# Side-chain swaps in a minibinder for a Sneathiella PepSY domain protein

The starting design was a 71-residue minibinder modelled against a PepSY domain-containing protein from Sneathiella.

Target sequence: MYTKFMIIPFVAATTFSFSALASSVPPANSMALSDVLQSVERQFSPTYIDEVNWDDDGYWEVEYVDQYGSKREIKIDPITGDVRK

Starting binder: QRLLPIYFNTAVRLDDGIYFVKGVIGPDGRLRFKLRRDDREFREVEISELPEEVRRVAEEFRSYVERRRAQ

Here is the predicted structure of the unmutated complex.
């Protein structure tokens, strides 16, 4: 009796952005981070902001939970406060 | 109802390594900063112990957290 069983484990592909050069901070002429986060609250009315990262491409990356419980991720220009994309 | 944690993360490359900064709000609503170099363990620090390059944004994040708690 041959039972060929192939277990394909679920692989949660966690993609880590590895910057060979460390992230820096926003330029000196940038909005204060507190104002950026207030703007996110006003624009998107999240249940809460979950995570804030300075991205290696020069943007704030803000992760929030929306009113439906879904996580959303946006990038914010530190100088203008505009949402990218 | 307890506050949900907010994580603040950034990194800065200095001459002696890459420093990773983490800001975490615990169940008590207090913001704590943690710092590690390269692959070492995080340790809890005050803002004044952070690399100067990140202190401004750490203070700005703290201001947001304090404003949020006041509401």
């Amino acid at each position: 009796m041959y039972t060929k069983f192939m277990i394909i484990p679920f692989v949660a592909a966690t993609t880590f952005s590895f910057s060979a050069l460390a992230s820096s901070v926003p330029p000196a002429n940038s909005m204060a981070l507190s104002d950026v986060l207030q703007s996110v609250e006003r624009q998107f009315s999240p249940t809460y902001i979950d995570e804030v990262n300075w991205d290696d491409d020069g943007y704030w990356e803000v992760e929030y939970v929306d009113q439906y419980g879904s996580k959303r991720e946006i990038k914010i220009d530190p100088i203008t406060g505009d949402v990218r994309k | 109802q307890r506050l949900l944690p907010i994580y603040f993360n950034t990194a800065v490359r200095l001459d002696d390594g890459i420093y990773f900064v983490k800001g975490v709000i615990g169940p008590d609503g207090r913001l704590r900063f943690k710092l590690r170099r390269d692959d070492r363990e995080f340790r809890e620090v005050e803002i004044s112990e952070l690399p100067e390059e990140v202190r401004r944004v750490a203070e700005e994040f703290r201001s947001y957290v304090e404003r949020r708690r006041a509401q």

The binder's first strand lay along a target strand, with Tyr7 and Asn9 making backbone hydrogen bonds to the target's Asp50, Val52 and Trp54. Alongside, the binder's helix placed Val57, Glu60, Phe61 and Tyr64 against a target loop and helix running from Val25 to Glu41.

All structures and binding outcomes here were computed, not measured. Each trial made its swaps in the best binder so far, called the parent sequence.

## The rim of the interface

Trial 1 swapped glutamate 53 to glutamine and serine 63 to alanine, and predicted affinity held steady. Loop position 53 only grazed the target's Val25, charged or not, while helix position 63 lost a faint contact with the target's Ser34. Neither seemed to bear much load, and the parent sequence stayed.

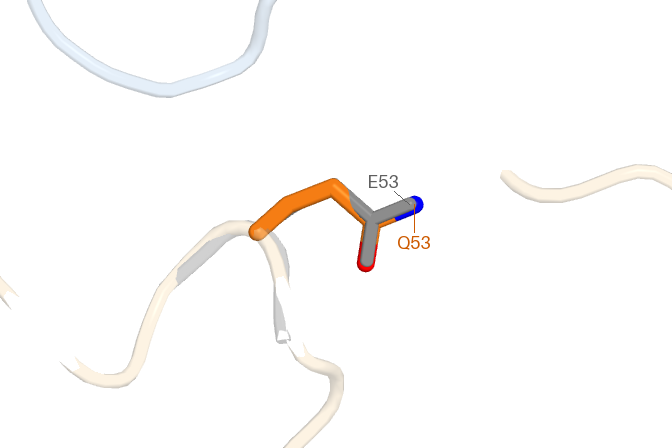
Glutamate 53 to glutamine, with the old side chain gray and the new one orange; target residues, blue in other close-ups, are too distant to draw. These views use one predicted model apiece and draw its polar contacts as dashes; a bond that most other predictions lack is treated as absent in the text.

Carrying arginine 13 to glutamine and glutamate 53 to glutamine, the binder in trial 2 was predicted to bind like the parent sequence. On the first strand, Arg13 had rested against the target's Leu21 and Ala22, whereas the shorter Gln13 just brushed Ser23 and Ser24. Gln53 again skimmed the target's Val25. The arginine's packing looked dispensable, but neither swap was kept.

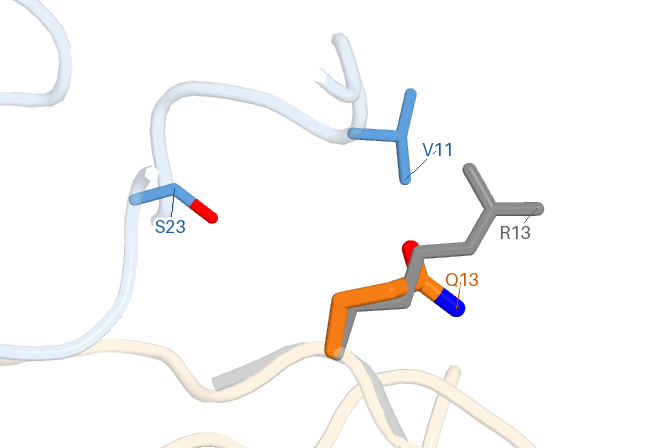
Arginine 13 to glutamine, with the target's Val11 and Ser23.

## The binder's helix and its neighbouring strand

Trial 3 altered the helix with glutamate 60 to phenylalanine, phenylalanine 61 to leucine and arginine 67 to alanine. Its predicted grip was greatly loosened, and the swaps were dropped. Glu60 had packed against the target's Ala32 and Leu33 and hydrogen-bonded to the Leu33 backbone, which a phenylalanine side chain cannot do. Phe61 had covered the target's Leu33 and Leu37, while Arg67 hardly reached Gln38. No reliable complex emerged, so the new contacts were unknown.

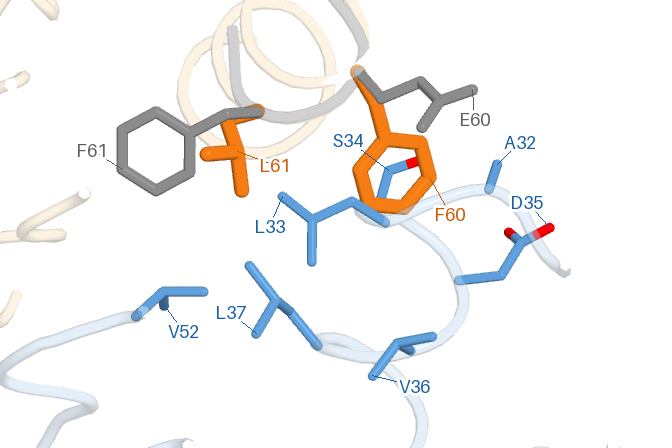
Glutamate 60 to phenylalanine and phenylalanine 61 to leucine, overlaid on the parent complex near the target's Ala32, Leu33 and Leu37.

In trial 4, the form with isoleucine 6 to asparagine and glutamate 60 to tyrosine performed far worse than the parent sequence in the prediction. It too lacked a trustworthy pose and was discarded. Ile6, on the first strand, had only lightly touched the target's Ile49 and Asp50. Losing the Glu60 hydrogen bond was the likelier cause, although a polar residue at position 6 may have contributed.

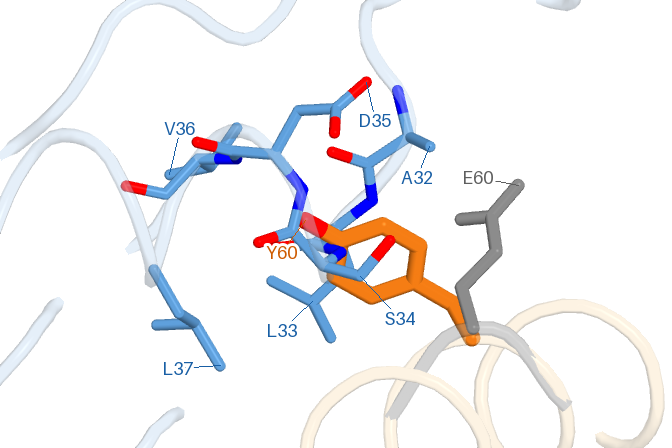
Glutamate 60 to tyrosine, overlaid on the parent complex near the target's Ala32, Leu33 and Ser34.

With glutamate 53 to lysine and phenylalanine 61 to leucine, trial 5 was expected to bind about as well as the parent sequence, which stayed. Lys53 still grazed the target's Val25 despite the reversed charge. The smaller Leu61 held the target's Leu33 but not Leu37. The binder also shifted, parting Phe8 from the target's Leu33, and Arg56 and Val57 from its Pro26. This tolerance suggested that Leu61 alone had not caused the collapse in trial 3.

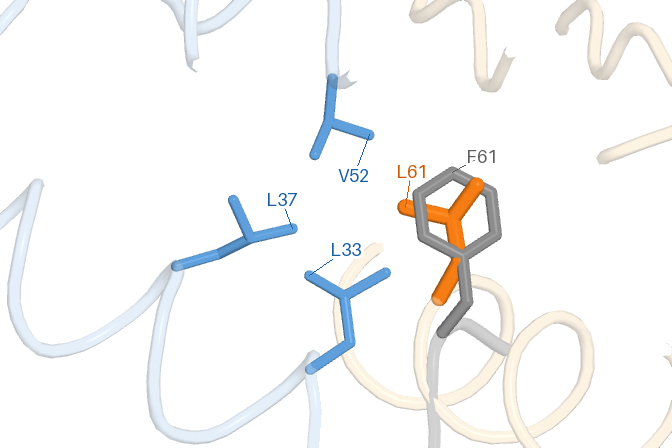
Phenylalanine 61 to leucine, with the target's Leu33, Leu37 and Val52.

For trial 6, tyrosine 7 to phenylalanine with phenylalanine 61 to methionine, predicted affinity declined. Phe7 kept the backbone pairing with the target's Val52 but lost that with Asp50. Flexible Met61 reached the target's Leu33, Leu37 and Val52, yet the binder's Phe8 and Glu60 no longer packed on Leu33. Frayed strand pairing or disturbed packing could each have been responsible, and both swaps were left behind.

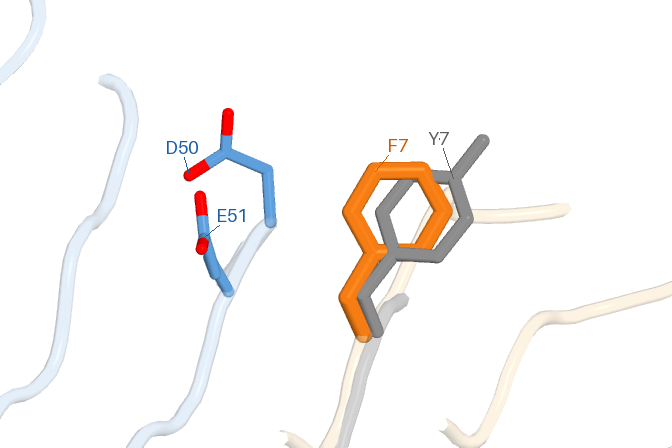
Tyrosine 7 to phenylalanine, with the target's Asp50 and Glu51.

## The first strand and its flanking contacts

Carrying isoleucine 6 to leucine and threonine 10 to glutamine, the binder in trial 7 was predicted to bind better, and it became the parent sequence. Both positions had made only glancing contact. Leu6 now packed against the target's Ile49 and Asp50, while the longer Gln10 lay on its Trp54 and hydrogen-bonded to its Ser24 backbone. The binder's Arg68 also gained a hydrogen bond to the target's Ile49 backbone, as Arg56 lost one to Pro26. Better reach from the strand plausibly helped, though neither swap was tested alone.

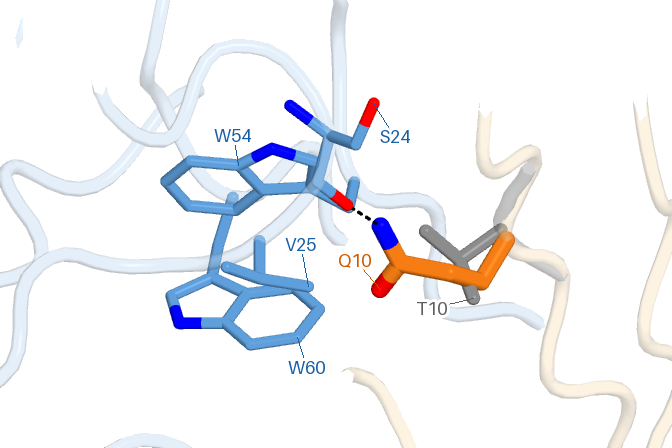
Threonine 10 to glutamine, with the target's Ser24, Val25, Trp54 and Trp60.

Trial 8 altered the binder with leucine 4 to asparagine and glutamate 53 to glutamine. Its predicted grip was tightened, and both swaps were carried forward. Asn4, in the loop before the strand, packed on the target's Tyr48 as leucine had, and Gln53 still skimmed Val25. The binder's Leu6 added contact with the target's Glu51, but the swapped residues' own contacts did not explain the gain.

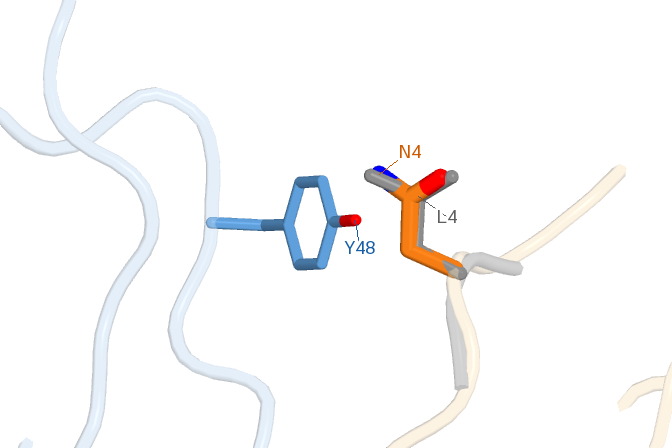
Leucine 4 to asparagine, with the target's Tyr48.

In trial 9, the form with phenylalanine 8 to tryptophan and valine 57 to serine was predicted to perform worse than the parent sequence and was set aside. Phe8 had contacted the target's Leu33, Val52 and Trp60, but Trp8 kept only Val52. Val57 had packed on the target's Pro26 and Trp60, which small, polar Ser57 scarcely touched. The binder's Val12 gained contact with the target's Ser24, and Leu6 left Glu51. Together, the swaps appeared to thin the cover over a hydrophobic patch.

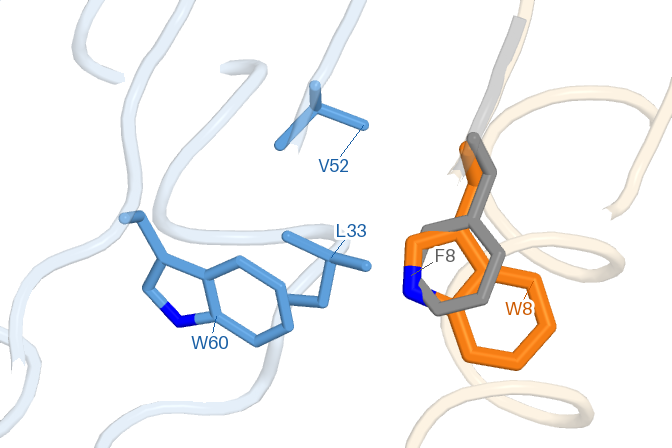
Phenylalanine 8 to tryptophan, with the target's Leu33, Val52 and Trp60.

With glutamine 10 to lysine and arginine 56 to methionine, trial 10 was expected to bind far worse, so the parent sequence stayed. No dependable pose was found. Arg56, on the helix, had by then only brushed the target's Ala28, so suspicion fell more on position 10. A charged lysine may have been a poor substitute for the amide that bonded to the target's Ser24 and lay against its Trp54.

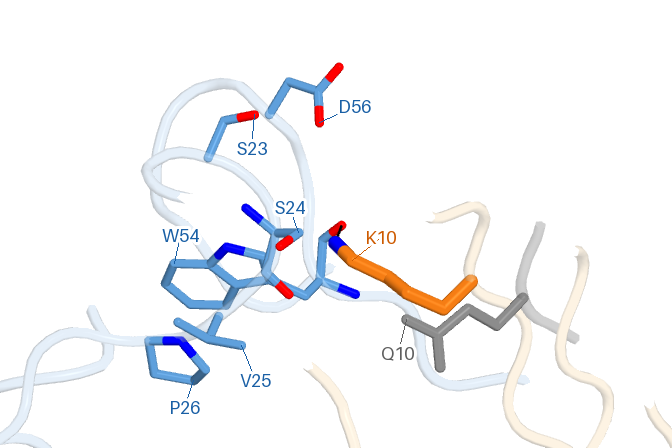
Glutamine 10 to lysine, with target residues including Ser24, Trp54 and Asp56.

## Polar contacts along the helix

For trial 11, glutamate 60 to proline with arginine 68 to glutamate, predicted affinity fell sharply, and the variant was dropped. The swaps removed the side chains bonding to the target backbone at Leu33 and Ile49, and the binder could not be placed with confidence. Proline tends to break helices, and Glu68 may also have been repelled by acidic target residues such as Glu41.

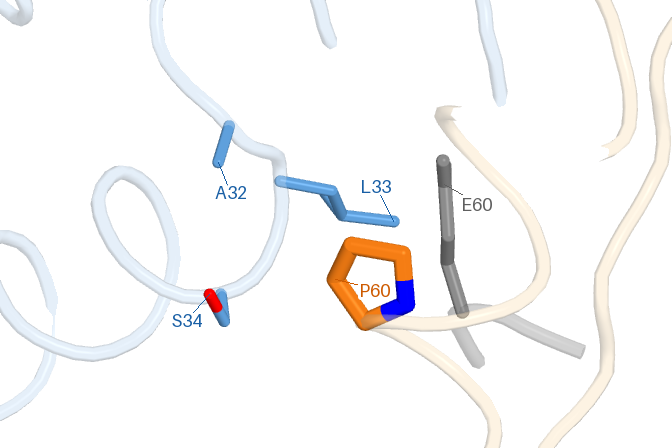
Glutamate 60 to proline, with the target's Ala32, Leu33 and Ser34.

Carrying glutamate 60 to isoleucine and arginine 67 to methionine, the binder in trial 12 was predicted to bind far worse and was not kept. Ile60 packed on the target's Pro26, Leu33 and Trp60 but offered no hydrogen bond. Met67 rested on the target's Ser34, replacing a salt bridge to Asp35 and a hydrogen bond to Gln38. The binder shifted, pulling Phe8 off the target's Leu33 and Trp60 and breaking the backbone bond from Asn9 to Val52. The lost polar contacts had probably helped hold the binder in register.

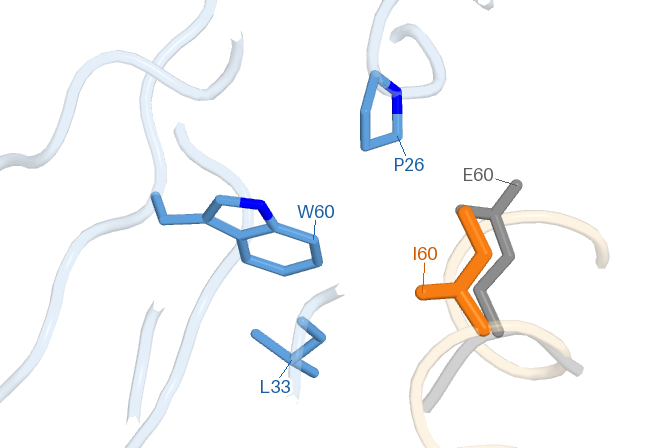
Glutamate 60 to isoleucine, with the target's Pro26, Leu33 and Trp60.

## Across the strand and helix faces

Trial 13 altered the binder with phenylalanine 8 to tryptophan, arginine 13 to alanine and arginine 68 to leucine. Its predicted grip was tightened, making this the parent sequence. Trp8 again packed only on the target's Val52, and Ala13 retained a main-chain hydrogen bond to Ser24. Leu68 gave up the bond to the target's Ile49 and just grazed Glu41, while Leu6 lost contact with Glu51. These losses did not explain the improvement. Since Trp8 was tolerated here, Ser57 became the stronger suspect in trial 9.

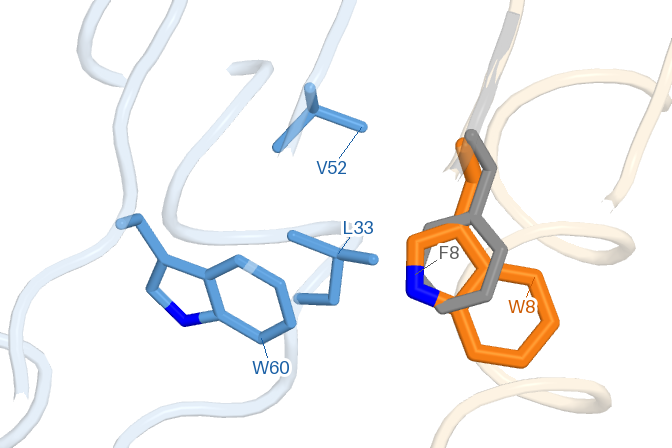
Phenylalanine 8 to tryptophan, beside the target's Leu33, Val52 and Trp60.

In trial 14, the form with asparagine 9 to isoleucine and valine 12 to asparagine was predicted to perform far worse and was discarded. Asn9 had hydrogen-bonded to the target's Glu51 and Asn53 and paired with its backbone at Val52 and Trp54. Nonpolar Ile9 kept only the Val52 pairing. Asn12, like the valine, made only faint contact with the target's loop. Ala13 lost its bond to the target's Ser24, though Arg56 regained one to Pro26. The dismantled network at position 9 was the likeliest cause.

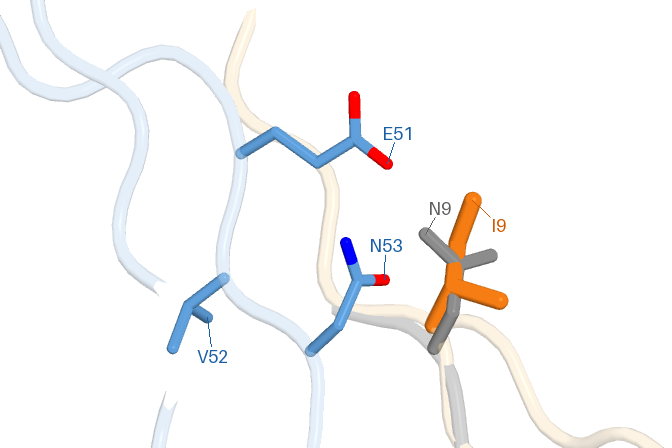
Asparagine 9 to isoleucine, with the target's Glu51, Val52 and Asn53.

With tyrosine 64 to asparagine and arginine 67 to leucine, trial 15 was expected to bind far worse than the parent sequence, which stayed. No credible pose emerged. Tyr64 had spanned the target's Ser34, Leu37 and Glu41 and hydrogen-bonded to Glu41, a reach that asparagine probably could not match. Leucine could not reproduce the Arg67 hydrogen bond to the target's Gln38 either.

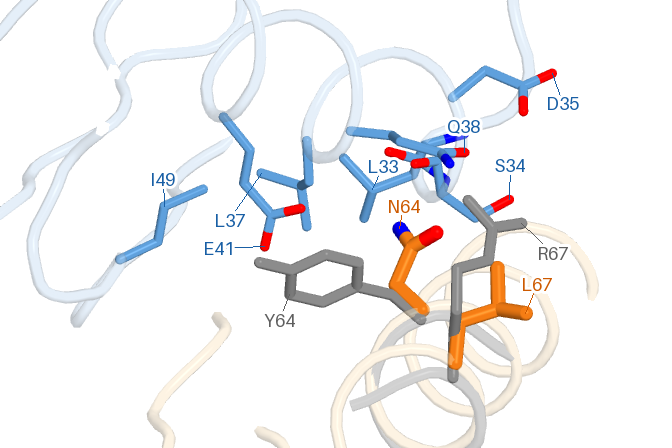
Tyrosine 64 to asparagine and arginine 67 to leucine, overlaid on the parent complex near the target's Leu37, Gln38 and Glu41.

For trial 16, asparagine 4 to arginine, arginine 37 to serine and tyrosine 64 to tryptophan, predicted affinity dropped steeply, and none was kept. Arg4 still packed on the target's Tyr48, and binder position 37, on the third strand, made no lasting target contact before or after. Trp64 retained the tyrosine's packing and added the target's Gln38, but lost the hydrogen bond to Glu41. That pointed to the tyrosine hydroxyl, without clearing the other swaps.

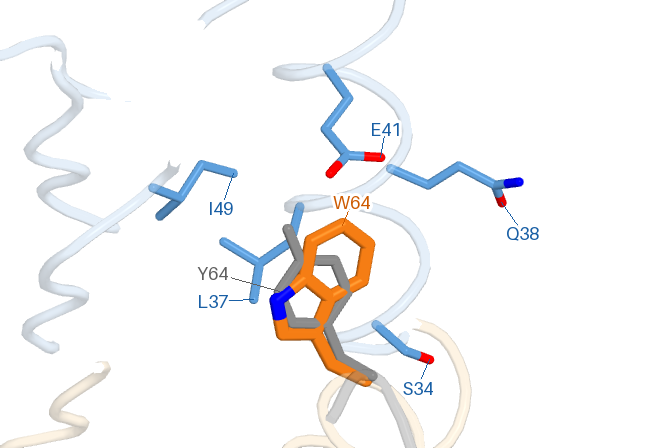
Tyrosine 64 to tryptophan, with the target's Ser34, Leu37, Gln38, Glu41 and Ile49.

## What the target wants from a binder

The best design came from trial 13 and combined the swaps of trials 7, 8 and 13. It had a confidently modelled interface and was predicted to bind far better than the start.

Final binder: QRLNPLYWNQAVALDDGIYFVKGVIGPDGRLRFKLRRDDREFREVEISELPEQVRRVAEEFRSYVERLRAQ

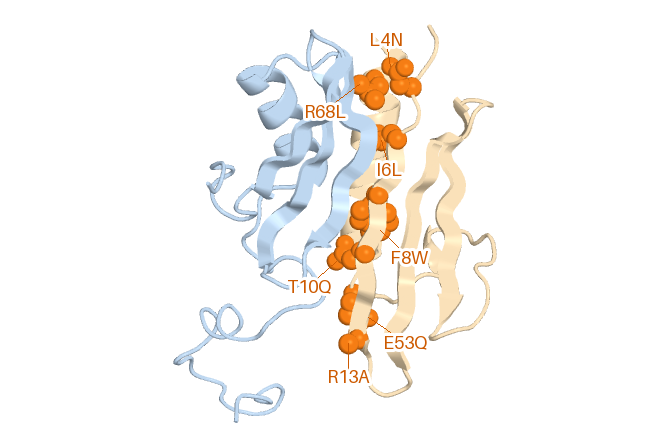
The final complex, with the target pale blue, the binder pale orange and side chains that differ from the start as orange spheres.

The predictions favored a binder strand paired with the target from Asp50 to Trp54. That strand worked best with leucine at 6, tyrosine at 7, an aromatic ring at 8 and hydrogen-bonding amides at 9 and 10.

On the binder's helix, they favored hydrophobic side chains at 57 and 61 over the target's Pro26, Leu33 and Trp60 patch. They also favored Glu60 bonding to the target's Leu33 backbone, Tyr64 to its Glu41 and Arg67 to its Gln38. Binder positions 13, 53 and 63 appeared tolerant.

The main thing to avoid was trading those polar contacts for bulk or hydrophobicity. Every variant that replaced Asn9, Glu60, Tyr64 or Arg67 was predicted to bind far worse, as was the one with lysine at 10, although each also carried other swaps.